User: A phenylalanine sits among acidic residues on a helix of this target, a Dabb family protein from Actinomycetes. What happens as an 88-residue minibinder against that site is altered?

The target sequence is MVTFVLKDGTSDAAIQEVEKALGKLPDLIPELLDYQFGRDLGLNEKNGGFAATAVVAKPEDVFVYLDHPEHVRVSRELLGPHVAHKLAVQFEIDASPRPTAGRTS

The starting binder is GEKFDFSKYLKEEEEYPEQNPPFSAEIDGKKYKIRGIKRRNNLWIANVEDEKGRAYAFLVNLKEDDTFEDVLRKIRKGLRERIKRLQQ

Predicted complex (target, then binder):
């Protein structure tokens, strides 16, 4: 799970491009059991601007996702220019077939 | 789970260091280019590209005392398994 604080003046179009590119990763990375991401809803003033969550079966599979060339490209070239700060956590979830994080739906 | 180092994470996202010059591997008459390998603790991730520019990432069990031939053999084996998984 990772949250991002975005730089002032980050356009909606820039984030939509990020979302389109991230949406392709599940087809390239079968280790992703669940993959959700999106813009902050604006429900709290202290929130970051964007978040992503990935569920994998084994801890080592996190690196197959993180170091995948397409994830690296999106993170560095599309999202990175707009990131002021980020905070990431990897944590264990139970064996339930539930998503660990919901999208805006 | 494992705690992330934010400074290390950003640095590793910016570059994927090549350990050796790119080499080609053949599987069923198709040529693949090794783009690089990366160490994560005691794990290694290989990045490979096919002739159409499609990228692959997969874990390989490399050891510090592996010869170049050992590394190539392990990467070819991992790549074959990765391609098979993606075709399922």
């Amino acid at each position: 799970m990772v949250t991002f604080v975005l730089k002032d003046g980050t356009s909606d179009a820039a984030i939509q491009e990020v979302e389109k590119a991230l949406g392709k990763l599940p087809d390239l990375i079968p280790e992703l059991l669940d993959y959700q991401f999106g813009r902050d809803l604006g429900l709290n003033e202290k929130n970051g601007g964007f978040a992503a969550t990935a569920v994998v079966a084994k801890p080592e599979d996190v690196f197959v996702y993180l170091d995948h060339p397409e994830h690296v490209r999106v993170s560095r070239e599309l999202l990175g220019p707009h990131v002021a700060h980020k905070l990431a956590v990897q944590f264990e979830i139970d064996a339930s077939p539930r998503p660990t994080a919901g999208r805006t739906s | 789970g494992e705690k992330f180092d934010f400074s290390k994470y950003l640095k590793e996202e910016e570059e994927y260091p090549e350990q050796n010059p790119p080499f080609s591997a053949e599987i069923d008459g198709k040529k693949y280019k090794i783009r690089g390998i990366k160490r994560r603790n005691n794990l290694w991730i290989a990045n490979v590209e096919d002739e159409k520019g499609r990228a692959y990432a997969f874990l390989v069990n490399l050891k510090e005392d592996d010869t170049f031939e050992d590394v190539l053999r392990k990467i070819r084996k991992g790549l074959r398994e990765r391609i098979k998984r993606l075709q399922q």

Model: Every structure and binding effect here is computed, and none is measured. Each trial makes substitutions in the binder and is compared with the reference, the best design so far.

User: The first trial changes glutamate 2 to aspartate and arginine 40 to phenylalanine. Glu2 has no steady contact, while Arg40, on a strand, lies against the target's Phe63 and forms a salt bridge with its Asp67.

Model: The pair scores far below the reference, with no reliable pose. Losing a positive charge near Asp67 may matter, though neither substitution is isolated.

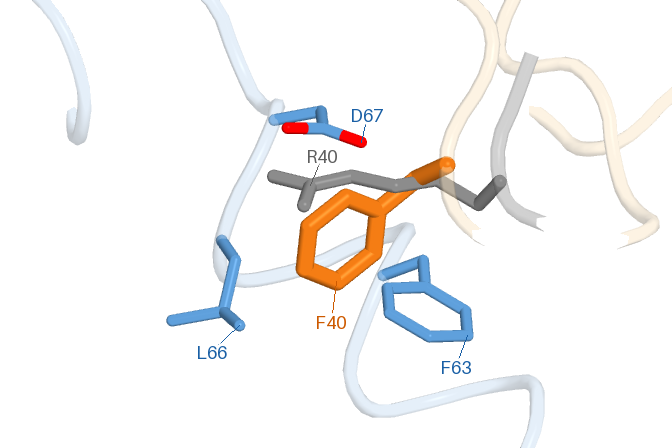
Arginine 40 to phenylalanine is overlaid on the reference pose near Phe63 and Asp67, with the old side chain gray, the new one orange and target residues blue. These views use one predicted model apiece and draw its polar contacts as dashes; some don't hold up in repeat predictions, and the text doesn't count them.

User: What about phenylalanine 4 to asparagine with leucine 43 to asparagine? Phe4 makes no lasting contact, and Leu43 touches the target's Glu60 and Phe63.

Model: Affinity is expected to fall sharply, and the binder's placement becomes uncertain. Asparagine may cover the Phe63 ring poorly, or losing Phe4 may unsettle the binder's fold.

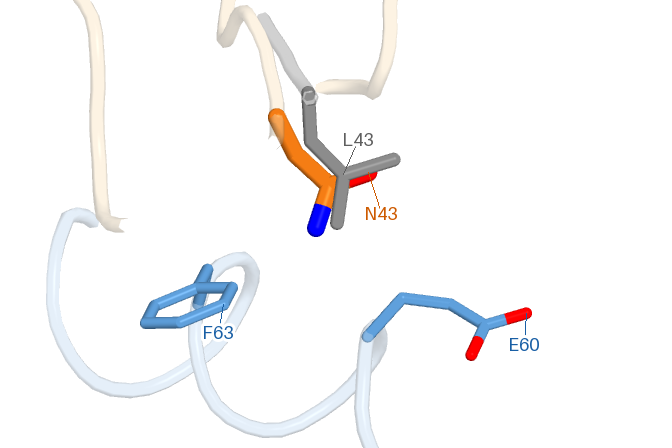
Leucine 43 to asparagine is overlaid on the reference pose beside Glu60 and Phe63.

User: Next come leucine 59 to tyrosine and arginine 85 to lysine. Leu59 rests on the target's Glu60 and Val64; Arg85, on a helix, meets its Pro30 and pairs with its Glu31.

Model: This scores far lower, without a dependable pose. Tyrosine may be too bulky, and lysine keeps the charge but shortens the reach.

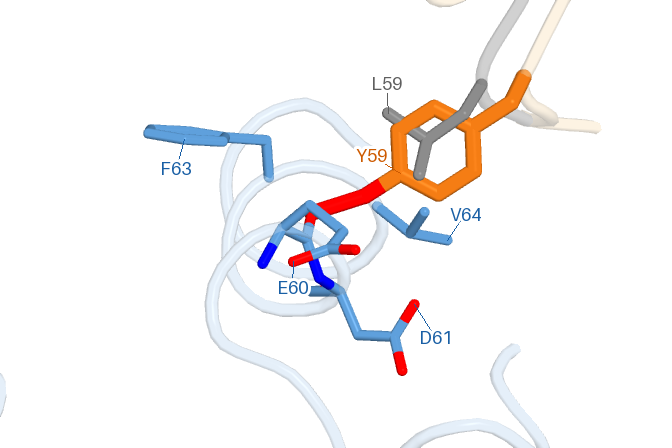
Leucine 59 to tyrosine is shown with Glu60 and Val64.

User: And isoleucine 45 to lysine with asparagine 47 to glutamine? Ile45 contacts the target's Phe63, while Asn47 touches its Pro69 and hydrogen-bonds to its Asp67 backbone.

Model: These are expected to reduce affinity greatly, and no clear pose emerges. Both side chains grow longer, perhaps crowding this strand against the target.

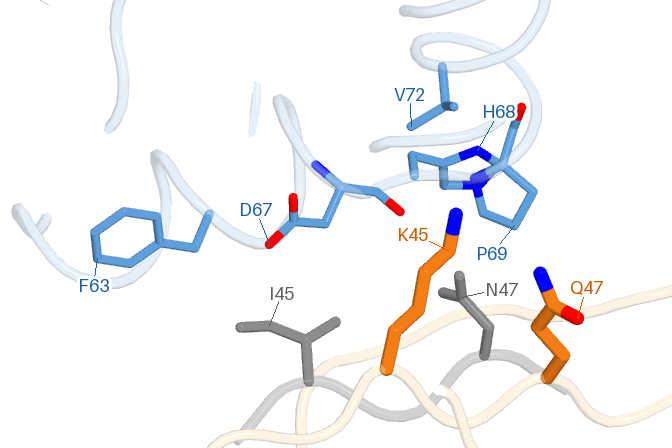
Isoleucine 45 to lysine and asparagine 47 to glutamine are overlaid on the reference pose near Phe63, Asp67 and Pro69.

User: What does isoleucine 45 to threonine do alone, at that same Phe63 contact?

Model: It scores above the reference and is carried forward. Thr45 still touches Phe63 and now also contacts and hydrogen-bonds to the target's Asp67. Threonine keeps a branched shape while adding a hydroxyl, which plausibly outweighs two losses: the binder's Lys38 lets go of Asp67, and its Leu43 leaves Phe63.

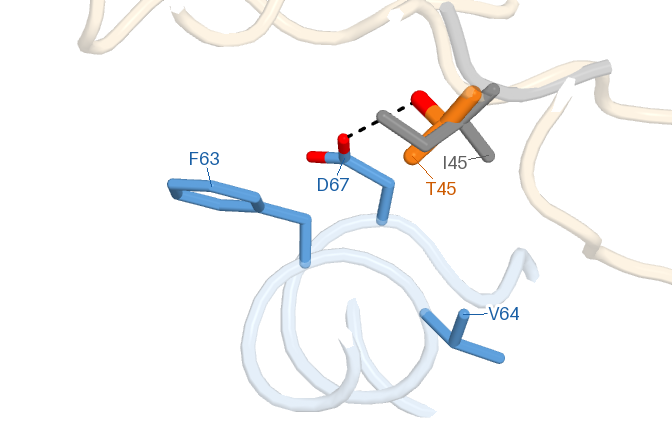
Isoleucine 45 to threonine is shown with Phe63 and Asp67.

User: Now take tyrosine 16 to threonine and arginine 40 to leucine. Tyr16, in a loop, lies on the target's Val72 and Arg76, and Arg40 still meets Phe63 and Asp67.

Model: The variant falls far below the reference and has no trustworthy pose. Losing either the ring or the charge could be responsible.

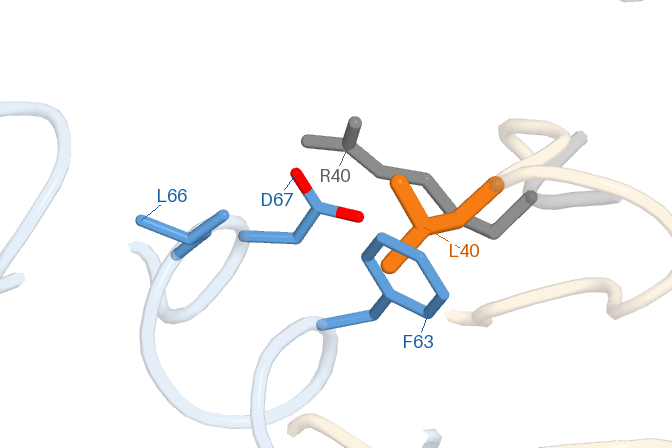
Arginine 40 to leucine is overlaid on the reference pose near Phe63 and Asp67.

User: How about alanine 57 to valine with leucine 59 to arginine? Ala57 sits against the target's His68, and Leu59 against its Glu60 and Val64.

Model: A large reduction in affinity is expected, with the pose unresolved. Valine may need more room than there is, and arginine may suit Val64 poorly despite the acid nearby.

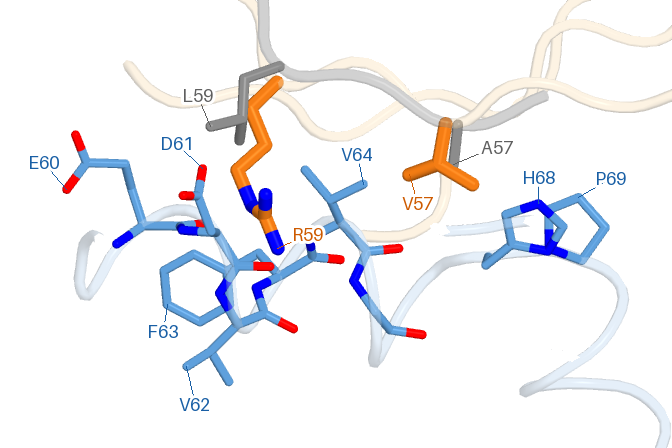
Alanine 57 to valine and leucine 59 to arginine are overlaid on the reference pose near Glu60, Val64 and His68.

User: Suppose it is alanine 57 to asparagine, beside His68, with arginine 85 to valine, at the target's Pro30 and Glu31?

Model: That also scores far lower, with no convincing placement. Position 57 may again be crowded, and valine cannot form the salt bridge.

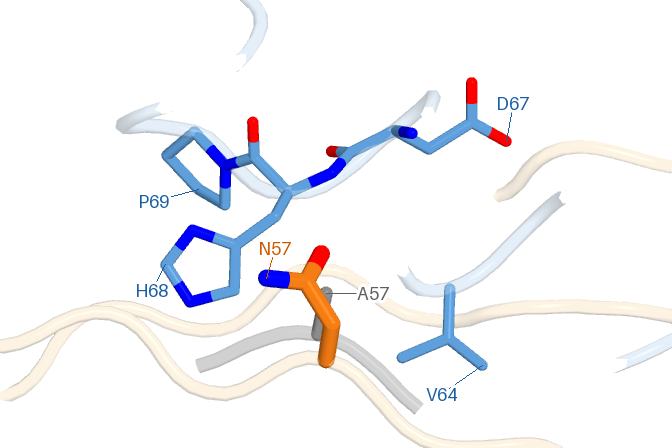
Alanine 57 to asparagine is overlaid on the reference pose near Val64 and His68.

User: Then there are serine 7 to glutamate and asparagine 47 to alanine. Ser7 has no steady contact; Asn47 touches the target's Pro69 and bonds to its Asp67 backbone.

Model: Together they are expected to enhance affinity, and both join the reference. Ala47 keeps Pro69 but gives up the hydrogen bond, while the binder's Ala55 gains a backbone hydrogen bond to the target's His68. A smaller residue may let the strands settle closer, although Glu7, still without a contact, could contribute indirectly.

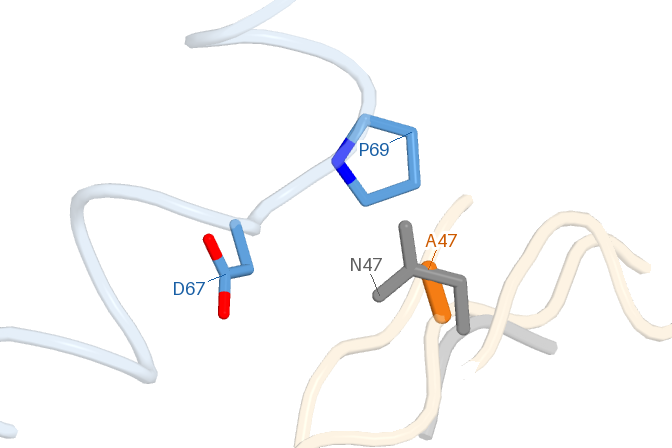
Asparagine 47 to alanine is shown with Asp67 and Pro69.

User: What of glutamate 18 to arginine and arginine 82 to lysine? Glu18 holds no target residue, and Arg82 pairs with the target's Glu31.

Model: The score is about level, so the reference stays. Lys82 keeps the salt bridge, suggesting that either positive side chain can serve. Arg18 adds one to the target's Glu77, with no evident net gain.

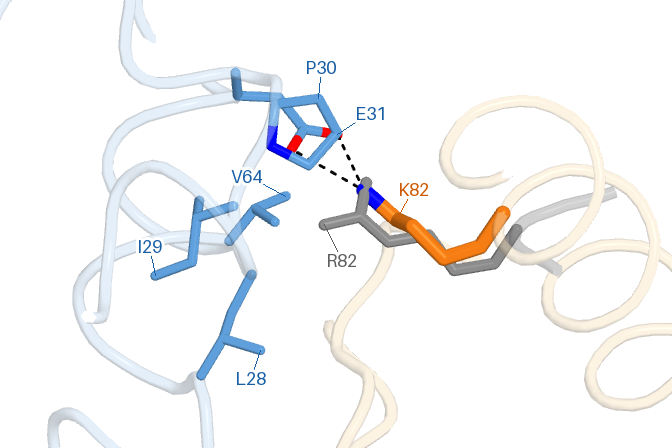
Arginine 82 to lysine is shown with Pro30 and Glu31.

User: And arginine 40 to lysine, at the target's Phe63 and Asp67, with alanine 57 to lysine, at its His68?

Model: This scores far below the reference, and the pose is uncertain. Since position 40 keeps its charge, crowding at 57 is the likelier cause.

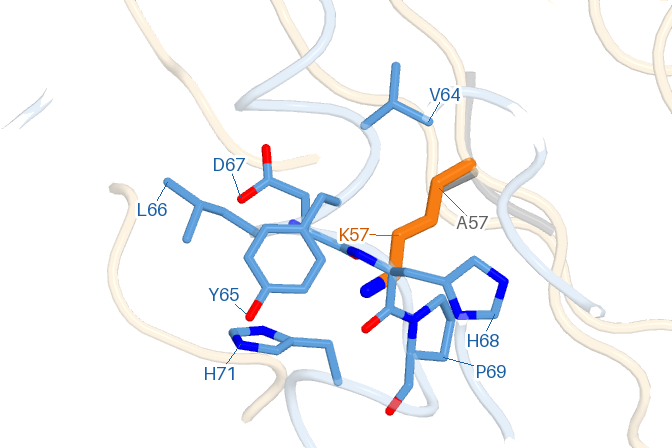
Alanine 57 to lysine is overlaid on the reference pose near Val64 and His68.

User: What about leucine 59 to aspartate alone, where leucine touches the target's Glu60 and Val64?

Model: It is expected to reduce affinity greatly, leaving no reliable pose. Aspartate probably both removes nonpolar cover from Val64 and repels Glu60.

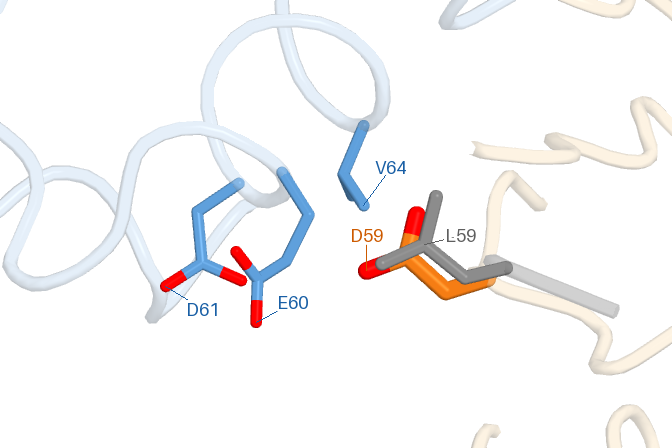
Leucine 59 to aspartate is shown with Glu60, Asp61 and Val64.

User: Consider leucine 59 to phenylalanine at that spot, with arginine 82 to glutamate, at the salt bridge to the target's Glu31.

Model: The pair scores much lower. Phe59 preserves both of leucine's contacts, but Glu82 puts a negative charge close to Glu31. Repulsion is the likelier explanation, though the ring may also cost something.

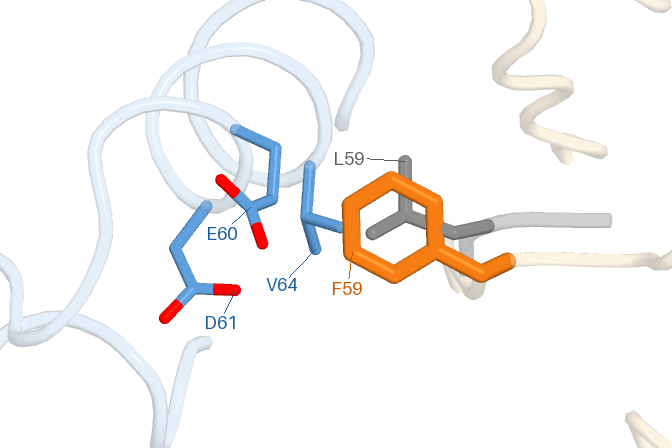
Leucine 59 to phenylalanine is shown with Glu60 and Val64.

User: How do arginine 40 to tyrosine and leucine 86 to serine fare? Arg40 meets the target's Phe63 and Asp67, and Leu86 rests on its Pro30.

Model: Expected affinity drops steeply. Tyr40 touches both residues and hydrogen-bonds to Asp67, but lacks the charge, while Ser86 loses Pro30. Either loss could explain it.

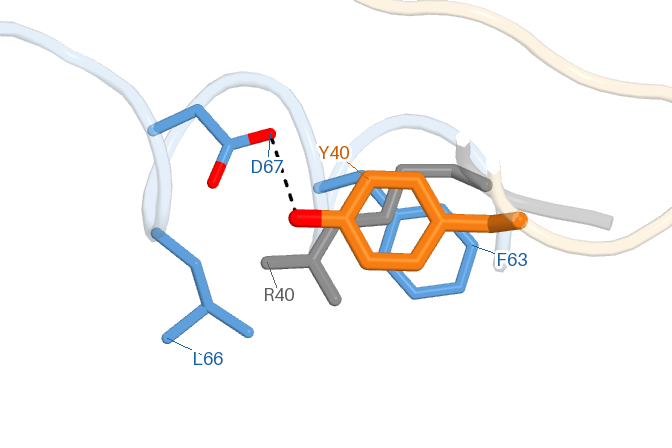
Arginine 40 to tyrosine is shown with Phe63 and Asp67.

User: What about glutamate 18 to glutamine, which starts without a contact, plus arginine 40 to lysine, at Phe63 and Asp67?

Model: This scores above the reference and replaces it. Neither new residue holds a steady contact. Instead the pose shifts: the binder's Arg39 takes over Phe63 and the Asp67 salt bridge, its Ile37 reaches Asp67, and its Thr45 leaves Phe63. The rearrangement may explain the gain, but neither substitution can be credited alone. It also casts more suspicion on Lys57 in the earlier pairing with Lys40.

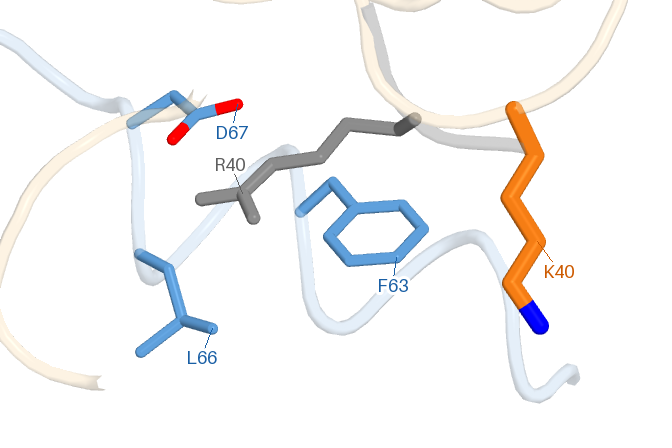
Arginine 40 to lysine is shown with Phe63 and Asp67.

User: And leucine 86 to tyrosine, where leucine lies on the target's Pro30?

Model: A large reduction in affinity is expected. Tyr86 leaves Pro30 to touch the target's Leu28 and hydrogen-bond to its backbone, and the binder's Ala57 loses contact with the target's Val64. The larger ring may nudge the binder out of its fit.

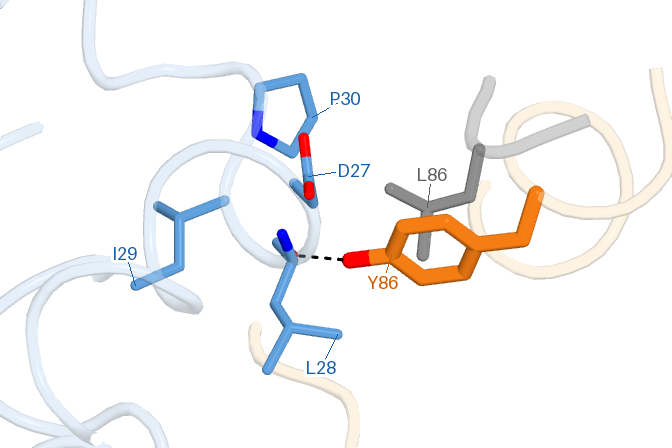
Leucine 86 to tyrosine is shown with Leu28 and Pro30.

User: Which design is best overall?

Model: The one carrying Glu7, Gln18, Lys40, Thr45 and Ala47 scores far above the start, with a confidently predicted interface.

Its sequence is GEKFDFEKYLKEEEEYPQQNPPFSAEIDGKKYKIRGIKRKNNLWTAAVEDEKGRAYAFLVNLKEDDTFEDVLRKIRKGLRERIKRLQQ

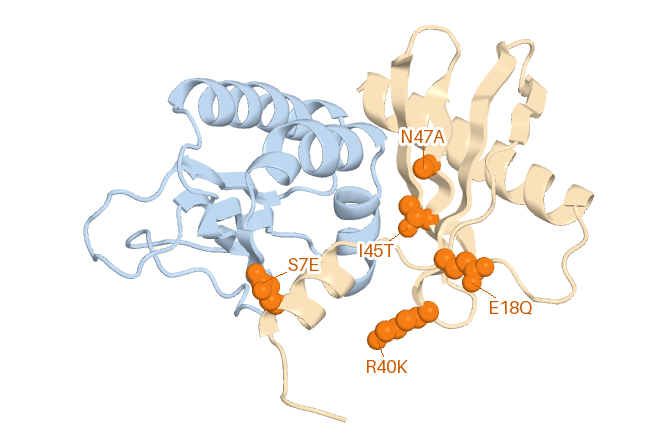
The final complex shows the target in pale blue, the binder in pale orange and the side chains that differ from the start as orange spheres.

User: So what does this target want from a binder?

Model: The predictions favor covering the target's Phe63, here with Leu43 and Arg39, while offering its Asp67 a positive charge and the hydroxyl of Thr45. They favor small residues at binder positions 47, 55 and 57, against the target's Pro69 and His68, and leucine at 59 over its Val64. Tyr16 adds a contact with the target's Arg76. On the binder's helix, positive side chains at 82 and 85 suit the target's Glu31, and leucine at 86 suits its Pro30.

The clearest things to avoid are aspartate at 59 and tyrosine at 86. Paired substitutions also argue, less firmly, against enlarging 57, placing an acid at 82, or making 40 uncharged.